Nanobody design against a helix-turn-helix protein

The target is a helix-turn-helix domain containing protein from Thiotrichaceae.

Target sequence: MKFAQPIPEEIRVTLQEMYMNHPTFRCRQRAQAILLSTRGFTLAELWSILDVRRDAISEWLDRWEHEGLLGLYDRPRSGCPRIYTEAEVALLKTLVDEEPRQIKTAQTKLADLTQKVASTSTLKRLLKKSSTTSGSGCVTH

Starting nanobody, numbered sequentially along the chain: QVQLVESGGGLVQAGGSLRLSCAASGSISNSFMMGWYRQAPGKQRELVAAILSNGKIDYADSVKGRFTLSRDNAKNTVYLQMNSLKPEDTAVYYCNVDSKGDYWGQGTQVTVSS

A model of the two together, with the target as the first chain:
Amino acid sequence: MKFAQPIPEEIRVTLQEMYMNHPTFRCRQRAQAILLSTRGFTLAELWSILDVRRDAISEWLDRWEHEGLLGLYDRPRSGCPRIYTEAEVALLKTLVDEEPRQIKTAQTKLADLTQKVASTSTLKRLLKKSSTTSGSGCVTH
Amino acid sequence: QVQLVESGGGLVQAGGSLRLSCAASGSISNSFMMGWYRQAPGKQRELVAAILSNGKIDYADSVKGRFTLSRDNAKNTVYLQMNSLKPEDTAVYYCNVDSKGDYWGQGTQVTVSS
């Protein structure tokens, strides 16, 4: 599946509004992918433009084809709450950059600043995960 | 409402160059994308080159290294510099600006003789 099918003007406007204004970065990115695909951008072009994996683009096109707009939203995840905001993950990166070999120090400082406590294993996973994608990490034990 | 006027097409020998221009009647600085498509006889319209809202420029593989897309926001104009032209580049070239509306020019013929 290489391209989204052509869409009516009212759907195009809705996707442009989602791309411009939706609060969730990944939802904006998915809307952009659909819009560009309807305009003849290949999977390879979308992968490069959006800096995401090719299989992610293919998955987004499949969800769009099957579910329409609903396919572009983050799916609910039961039993897997997000512990830190994007701002808090950025703060964690800053704390680790100050003392790269002392994750427990970053853990303590982050807990003091956010009033949330996560294991060092969770923090290491957040640092690894955030280097590859942003916005919707879910941390499990 | 945006009107688009293409110019710069014509007949050229293989290996030659042309510069296409697309003048817009309104601002293009906030467009989702702008660029050029082409349609050869009996074929579907295909993307040639586009500049996106973040400034990134994308080229079809068949034209990379030969074509250069640029814009002048002060003049509301998009340019396509086409070098090392080949007979397979023969097509009608359409300017497209996708913003609050989806706007297309009427097209300009480019013919590359061998």

Nothing here is measured in a lab: every structure and every effect on binding is a computed prediction.

Candidate 1. Q: Is the Asp98Glu, Lys100Asp variant predicted to bind less or more avidly than the starting design? A: Far less avidly. In the starting CDR3, Asp98 forms salt bridges with target Arg12 and Arg39 and a hydrogen bond with Gln16, while the Lys100 backbone bonds to Arg12. The variant has no reliable docked position. The old contacts do not explain this, since glutamate keeps the charge and aspartate keeps the backbone.

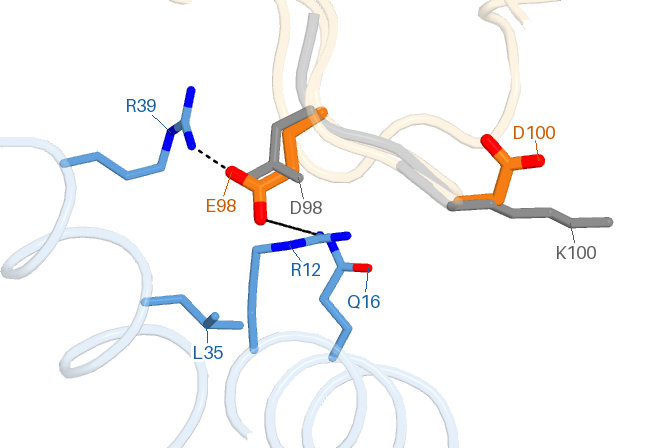
Asp98Glu and Lys100Asp near target Arg12, Gln16 and Arg39, with old side chains gray, new ones orange and target residues blue. These views use one predicted model apiece and draw its polar contacts as dashes; the text counts only contacts that most of the models share.

Candidate 2. Q: True or false: Phe32Leu with Asp58Asn changes predicted binding very little. A: True. Leucine in CDR1 covers the same largely nonpolar target patch as phenylalanine: Tyr19, Gln32, Leu35 and Leu36. In CDR2, Asn58 still lies against target Phe41, Glu45 and Ile49, without aspartate's like charge beside Glu45. Binder Met33, however, loses target Phe41. The starting design remains the current lead.

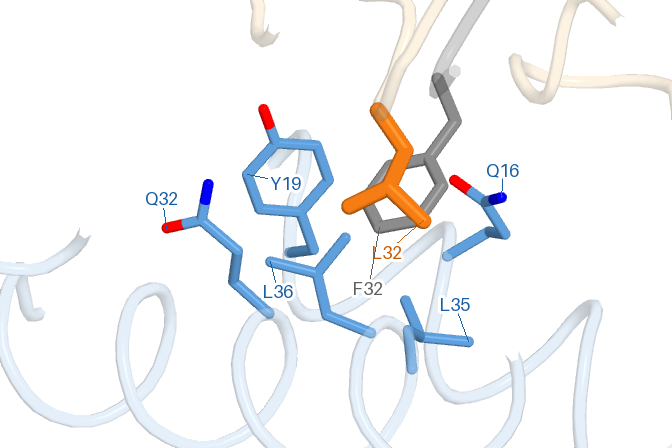
Phe32Leu beside target Tyr19, Gln32, Leu35 and Leu36.

Candidate 3. Q: Do Leu52Ala and Asp58Thr leave predicted binding unchanged? A: No, it drops sharply. CDR2's Leu52 rests on target Leu36, Phe41 and Ile49, and Asp58 shares the last two. No convincing complex forms. Alanine probably leaves this hydrophobic surface uncovered, though threonine may also contribute.

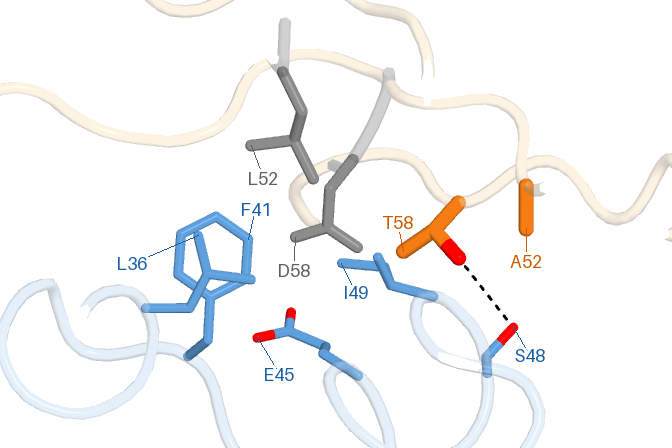
Leu52Ala and Asp58Thr near target Leu36, Phe41, Glu45 and Ile49.

Candidate 4. Q: How do Phe32Arg and Lys56Arg affect the modelled bound state? A: It is severely destabilised. Phe32 covers the target's Leu35 and Leu36, while CDR2's Lys56 bonds to the target Ser48 backbone and touches Ile49. The variant's placement is uncertain. Burying a charge against leucines seems the likelier problem, as the other substitution is conservative.

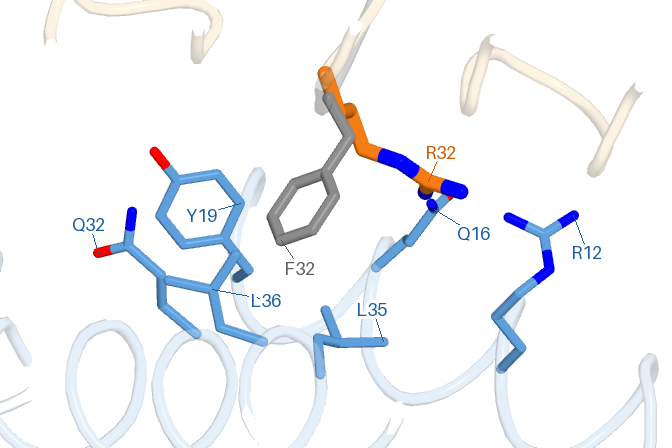
Phe32Arg, overlaid on the earlier pose, near target Tyr19, Leu35 and Leu36.

Candidate 5. Q: Do Asp58Asn and Asp98Glu tend to improve or spoil predicted binding? A: They improve it. Asn58 replaces a like-charge encounter with a hydrogen bond to target Glu45. The longer Glu98 keeps the bonds to target Arg12, Arg39 and Gln16 and adds packing against Arg12. Binder Lys56 gives up its former contacts and bonds to the target Ile49 backbone. Either substitution could account for the gain, and both pass into the current lead.

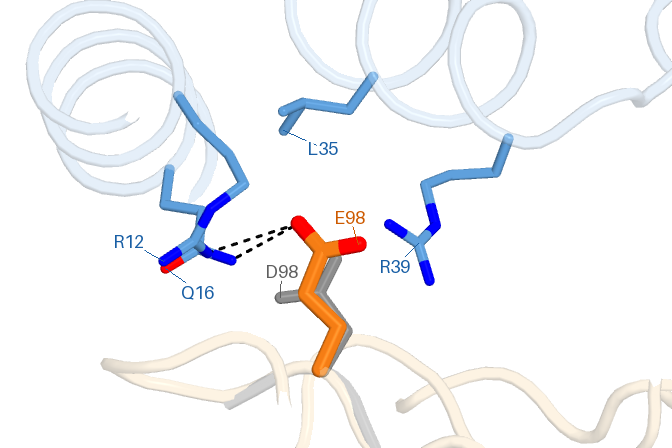
Asp98Glu beside target Arg12, Gln16 and Arg39.

Candidate 6. Q: Which way does predicted affinity move with Lys56Asn and Glu98Gly? A: Steeply downward. Glycine removes the carboxylate bridging the target's two arginines, and the shorter asparagine may not reach its Ile49 backbone. No dependable binding position emerges, plausibly because the salt bridges are gone.

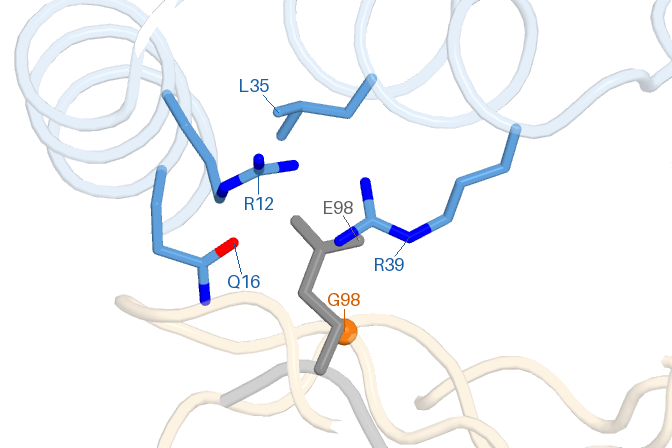
Glu98Gly near target Arg12, Gln16 and Arg39.

Candidate 7. Q: Is the Ser53Gly, Glu98Gly variant expected to bind less or more avidly than the current lead? A: Less avidly. CDR2 position 53 loses its hydrogen bond to target Tyr19, and Gly98 makes no lasting contact. Binder Ser99 loses its backbone bonds too. New contacts, including binder Asn30 with target Gln16 and binder Phe32 with target Arg39, apparently cannot compensate.

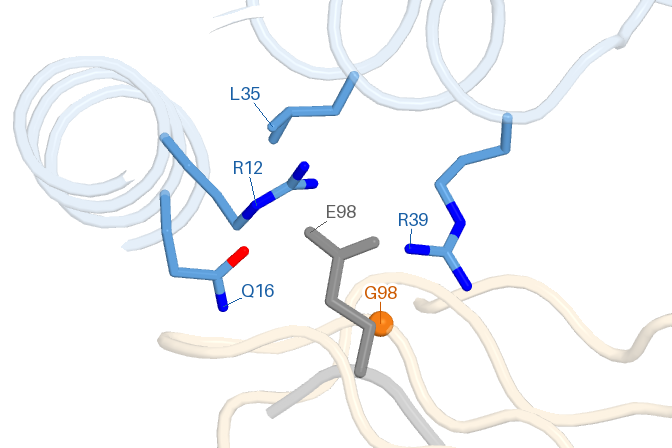
Glu98Gly with target Arg12, Gln16, Leu35 and Arg39.

Candidate 8. Q: True or false: Phe32Tyr with Asp102Asn changes predicted binding very little. A: False; it deteriorates greatly. Tyrosine brings a hydroxyl to the target's leucine patch, while asparagine removes CDR3's other salt bridge to target Arg39. The variant does not dock convincingly, and either small chemical change could be responsible.

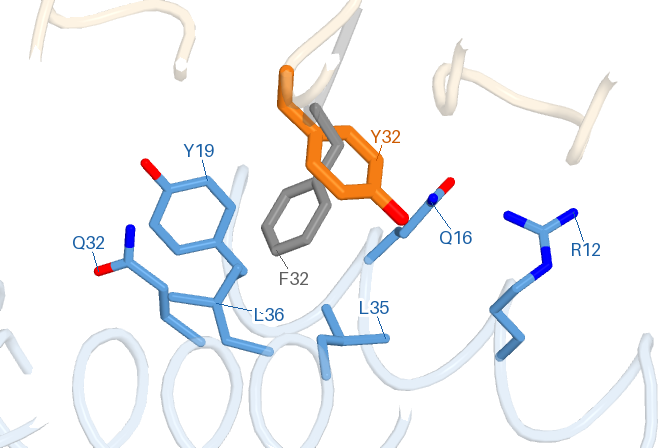
Phe32Tyr, overlaid on the earlier pose, near target Tyr19, Leu35 and Leu36.

Candidate 9. Q: Do Tyr59Asn and Glu98Lys leave predicted binding unchanged? A: No, it falls a long way. CDR2's Tyr59 only grazes target Glu45, whereas Glu98 pairs with target Arg12 and Arg39. Lysine would turn that attraction into repulsion, which probably explains why no clear binding mode survives.

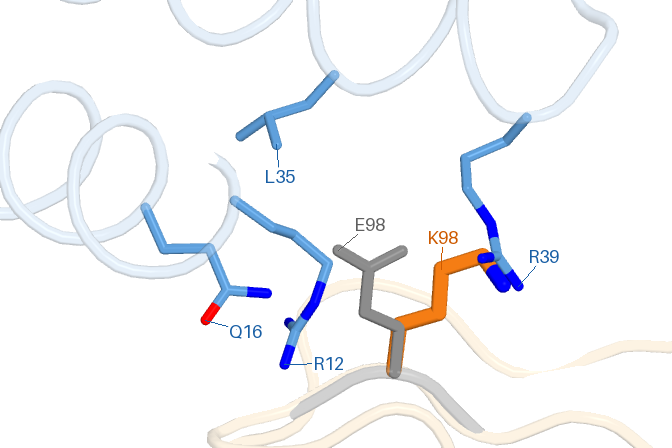
Glu98Lys, overlaid on the earlier pose, near target Arg12, Gln16 and Arg39.

Candidate 10. Q: What is the impact of Ala50Pro and Leu52Gly on the modelled bound state? A: It is strongly destabilised. CDR2's Ala50 merely brushes target Phe41, but proline could distort its strand. Glycine removes the side chain covering target Leu36, Phe41 and Ile49. With the variant's position unresolved, both explanations remain open.

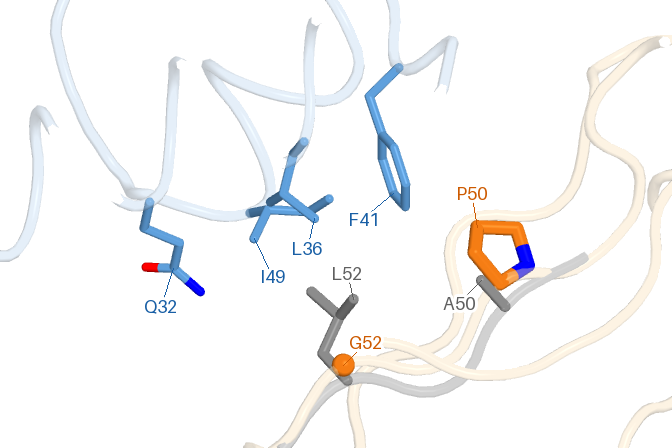
Ala50Pro and Leu52Gly, overlaid on the earlier pose, near target Leu36, Phe41 and Ile49.

Candidate 11. Q: Are Asn96Leu and Glu98Gln expected to improve or spoil binding? A: They spoil it. In CDR3, leucine cannot replace Asn96's hydrogen bond to target Arg39, and Gln98 only skims target Arg12, Gln16 and Arg39. Glutamine has nearly glutamate's shape, suggesting that charge matters, although the lost asparagine clouds the comparison.

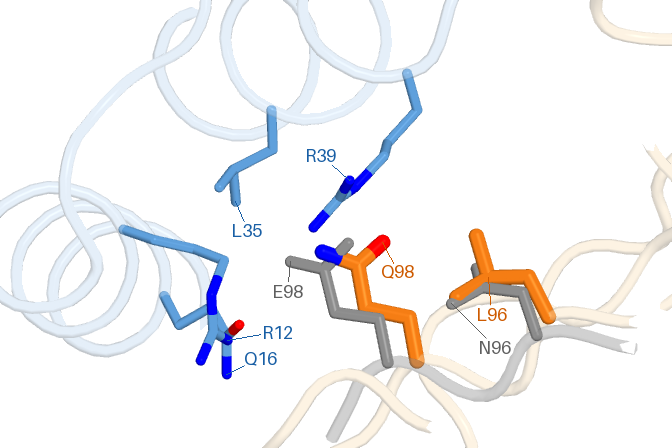
Asn96Leu and Glu98Gln near target Arg12, Gln16 and Arg39.

Candidate 12. Q: Where does computed affinity go with Glu98Trp and Asp102Gln? A: Far downward. Both acids that pair with target Arg39 disappear, and a bulky ring takes the place next to target Arg12. No credible complex results, consistent with this basic patch needing negative partners.

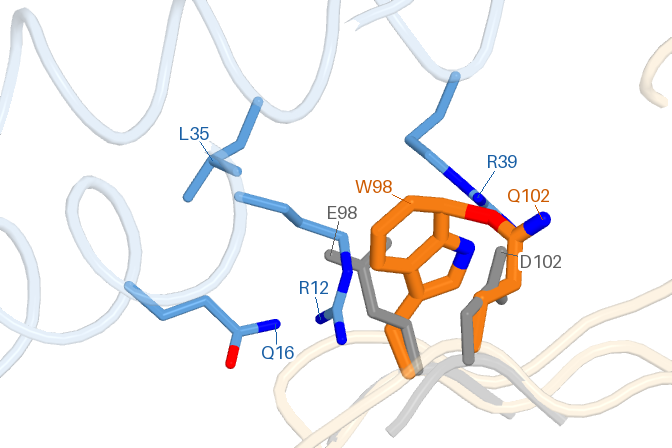
Glu98Trp and Asp102Gln, overlaid on the earlier pose, near target Arg12 and Arg39.

Candidate 13. Q: Should the Ser53Leu, Asn58Asp variant bind less or more avidly, according to the prediction? A: Much less avidly. Leucine cannot make serine's hydrogen bond to target Tyr19, and aspartate restores the like charge beside target Glu45. Docking becomes unreliable. Because the starting design accommodates Asp58, Leu53 is the stronger suspect.

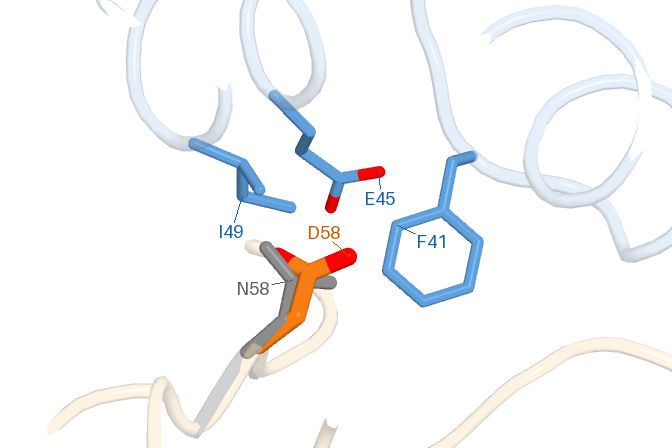
Asn58Asp, overlaid on the earlier pose, near target Phe41, Glu45 and Ile49.

Candidate 14. Q: True or false: Met34Thr with Ser53Asp changes predicted binding very little. A: False; it improves. Asp53 keeps the hydrogen bond to target Tyr19 and also packs against that residue, as serine does not. CDR1 position 34 has no persistent target contact before or after. Aspartate offers the visible explanation, but threonine could act indirectly. Both join the current lead.

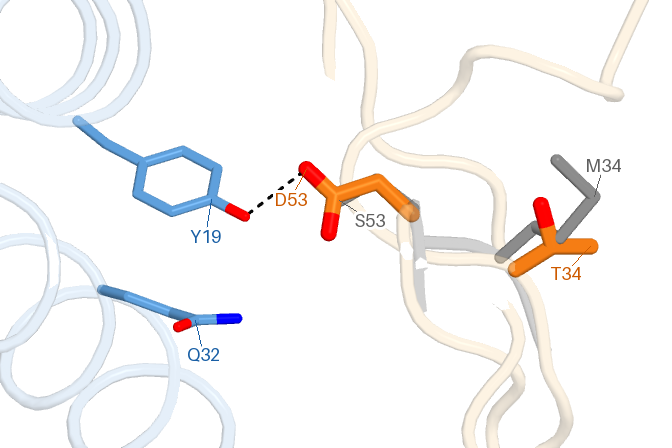
Met34Thr and Ser53Asp with target Tyr19 and Gln32.

Candidate 15. Q: Do Lys56Leu and Lys100Asp leave predicted binding unchanged? A: Yes, essentially. Position 56 loses its bond to the target Ile49 backbone and hardly meets that residue. Position 100 loses its backbone bond to target Arg12 and only grazes Glu9, while binder Ser99 releases target Gln16. These bonds appear dispensable here. The current lead stays.

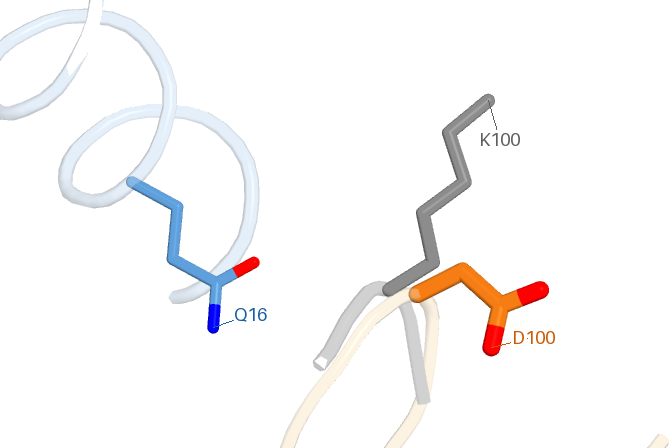
Lys100Asp with target Gln16.

Candidate 16. Q: How do Phe32Leu and Asn58Thr affect the computed bound state? A: It is greatly destabilised. Leu32 retains all of phenylalanine's partners, but Thr58 keeps only target Phe41, losing Glu45 and Ile49. Binder Met33 leaves target Arg39, although binder Asp53 gains a bond to target Gln32 and binder Lys56 meets target Ile49. Since candidate 2 tolerates Leu32, the short, branched threonine is the likelier cause.

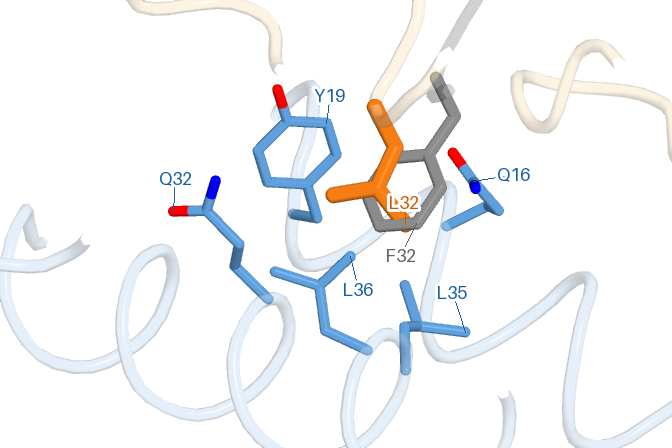
Phe32Leu with target Gln16, Tyr19, Gln32, Leu35 and Leu36.

Candidate 17. Q: Do Leu52Val and Lys56Met tend to improve or spoil modelled binding? A: They spoil it. Val52 still reaches target Leu36, Phe41 and Ile49, while Met56 trades a hydrogen bond for packing against Ile49. The contacts give no clear reason, but candidate 15 tolerates losing that bond, so the smaller valine may fit less snugly.

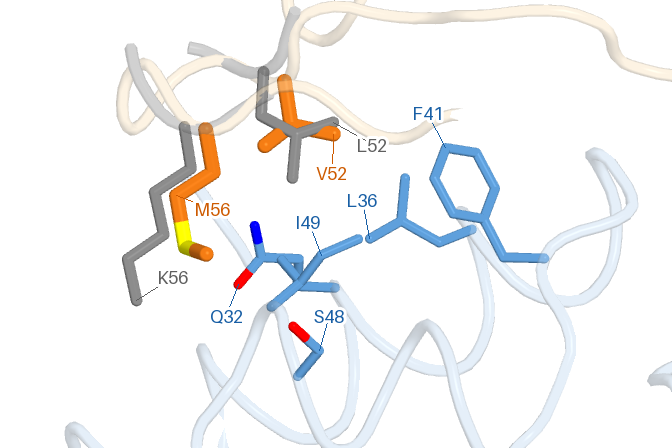
Leu52Val and Lys56Met near target Leu36, Phe41 and Ile49.

Candidate 18. Q: Which direction does predicted affinity take with Met33Leu and Ser99Gly? A: It stays about level. CDR1's Leu33 keeps target Phe41 but loses Arg39. In CDR3, the backbone bond at 99 switches from target Gln16 to Arg12, and binder Phe32 picks up Gln16. Gains and losses may cancel, and neither substitution is kept.

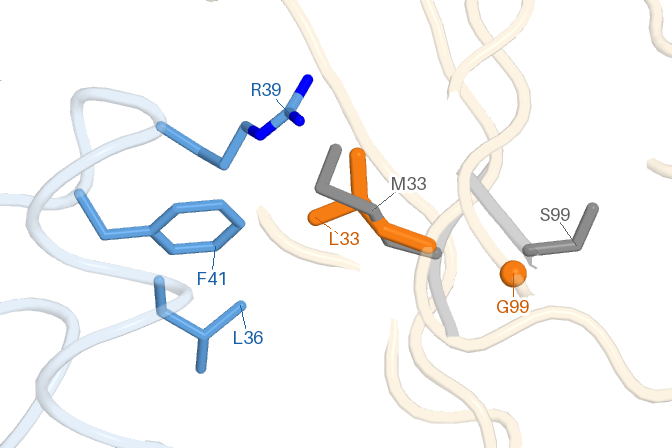
Met33Leu and Ser99Gly with target Leu36, Arg39 and Phe41.

The best design overall is candidate 14, carrying Met34Thr, Ser53Asp, Asp58Asn and Asp98Glu. It is predicted to bind far better than the starting design, with moderate confidence in the interface.

Final sequence: QVQLVESGGGLVQAGGSLRLSCAASGSISNSFMTGWYRQAPGKQRELVAAILDNGKINYADSVKGRFTLSRDNAKNTVYLQMNSLKPEDTAVYYCNVESKGDYWGQGTQVTVSS

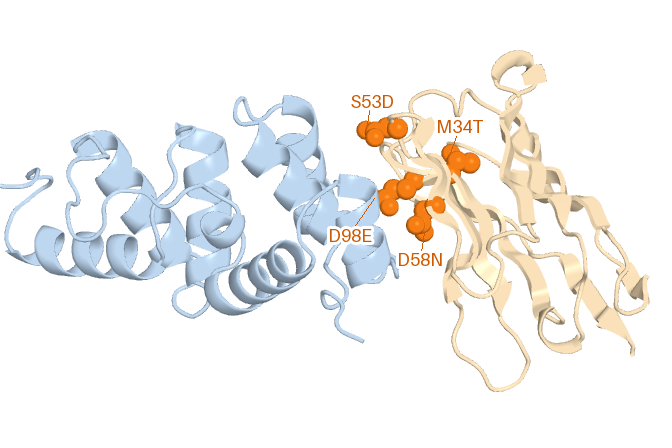
The final complex, with the target pale blue, the binder pale orange and side chains that differ from the start as orange spheres.

What does this target want? Although paired substitutions leave individual credit uncertain, the predictions favor acids facing its Arg12 and Arg39: binder Glu98 and Asp102, supported by Asn96. They favor nonpolar cover for the target's hydrophobic surface, with phenylalanine or leucine at binder position 32 over Leu35 and Leu36, and leucine at 52 over Leu36, Phe41 and Ile49. Framework Tyr37 and Leu47, never varied, also meet target Arg39 and Phe41 respectively.

At the edges, the predictions favor a small hydrogen-bonding residue at binder position 53, preferably aspartate, for target Tyr19, and neutral asparagine at 58 beside target Glu45. Binder positions 33, 56, 99 and 100 tolerate some change. The substitutions to avoid appear to be neutral or positive residues at 98, loss of the acid at 102, arginine or tyrosine at 32, smaller residues at 52, leucine or glycine at 53, and threonine at 58.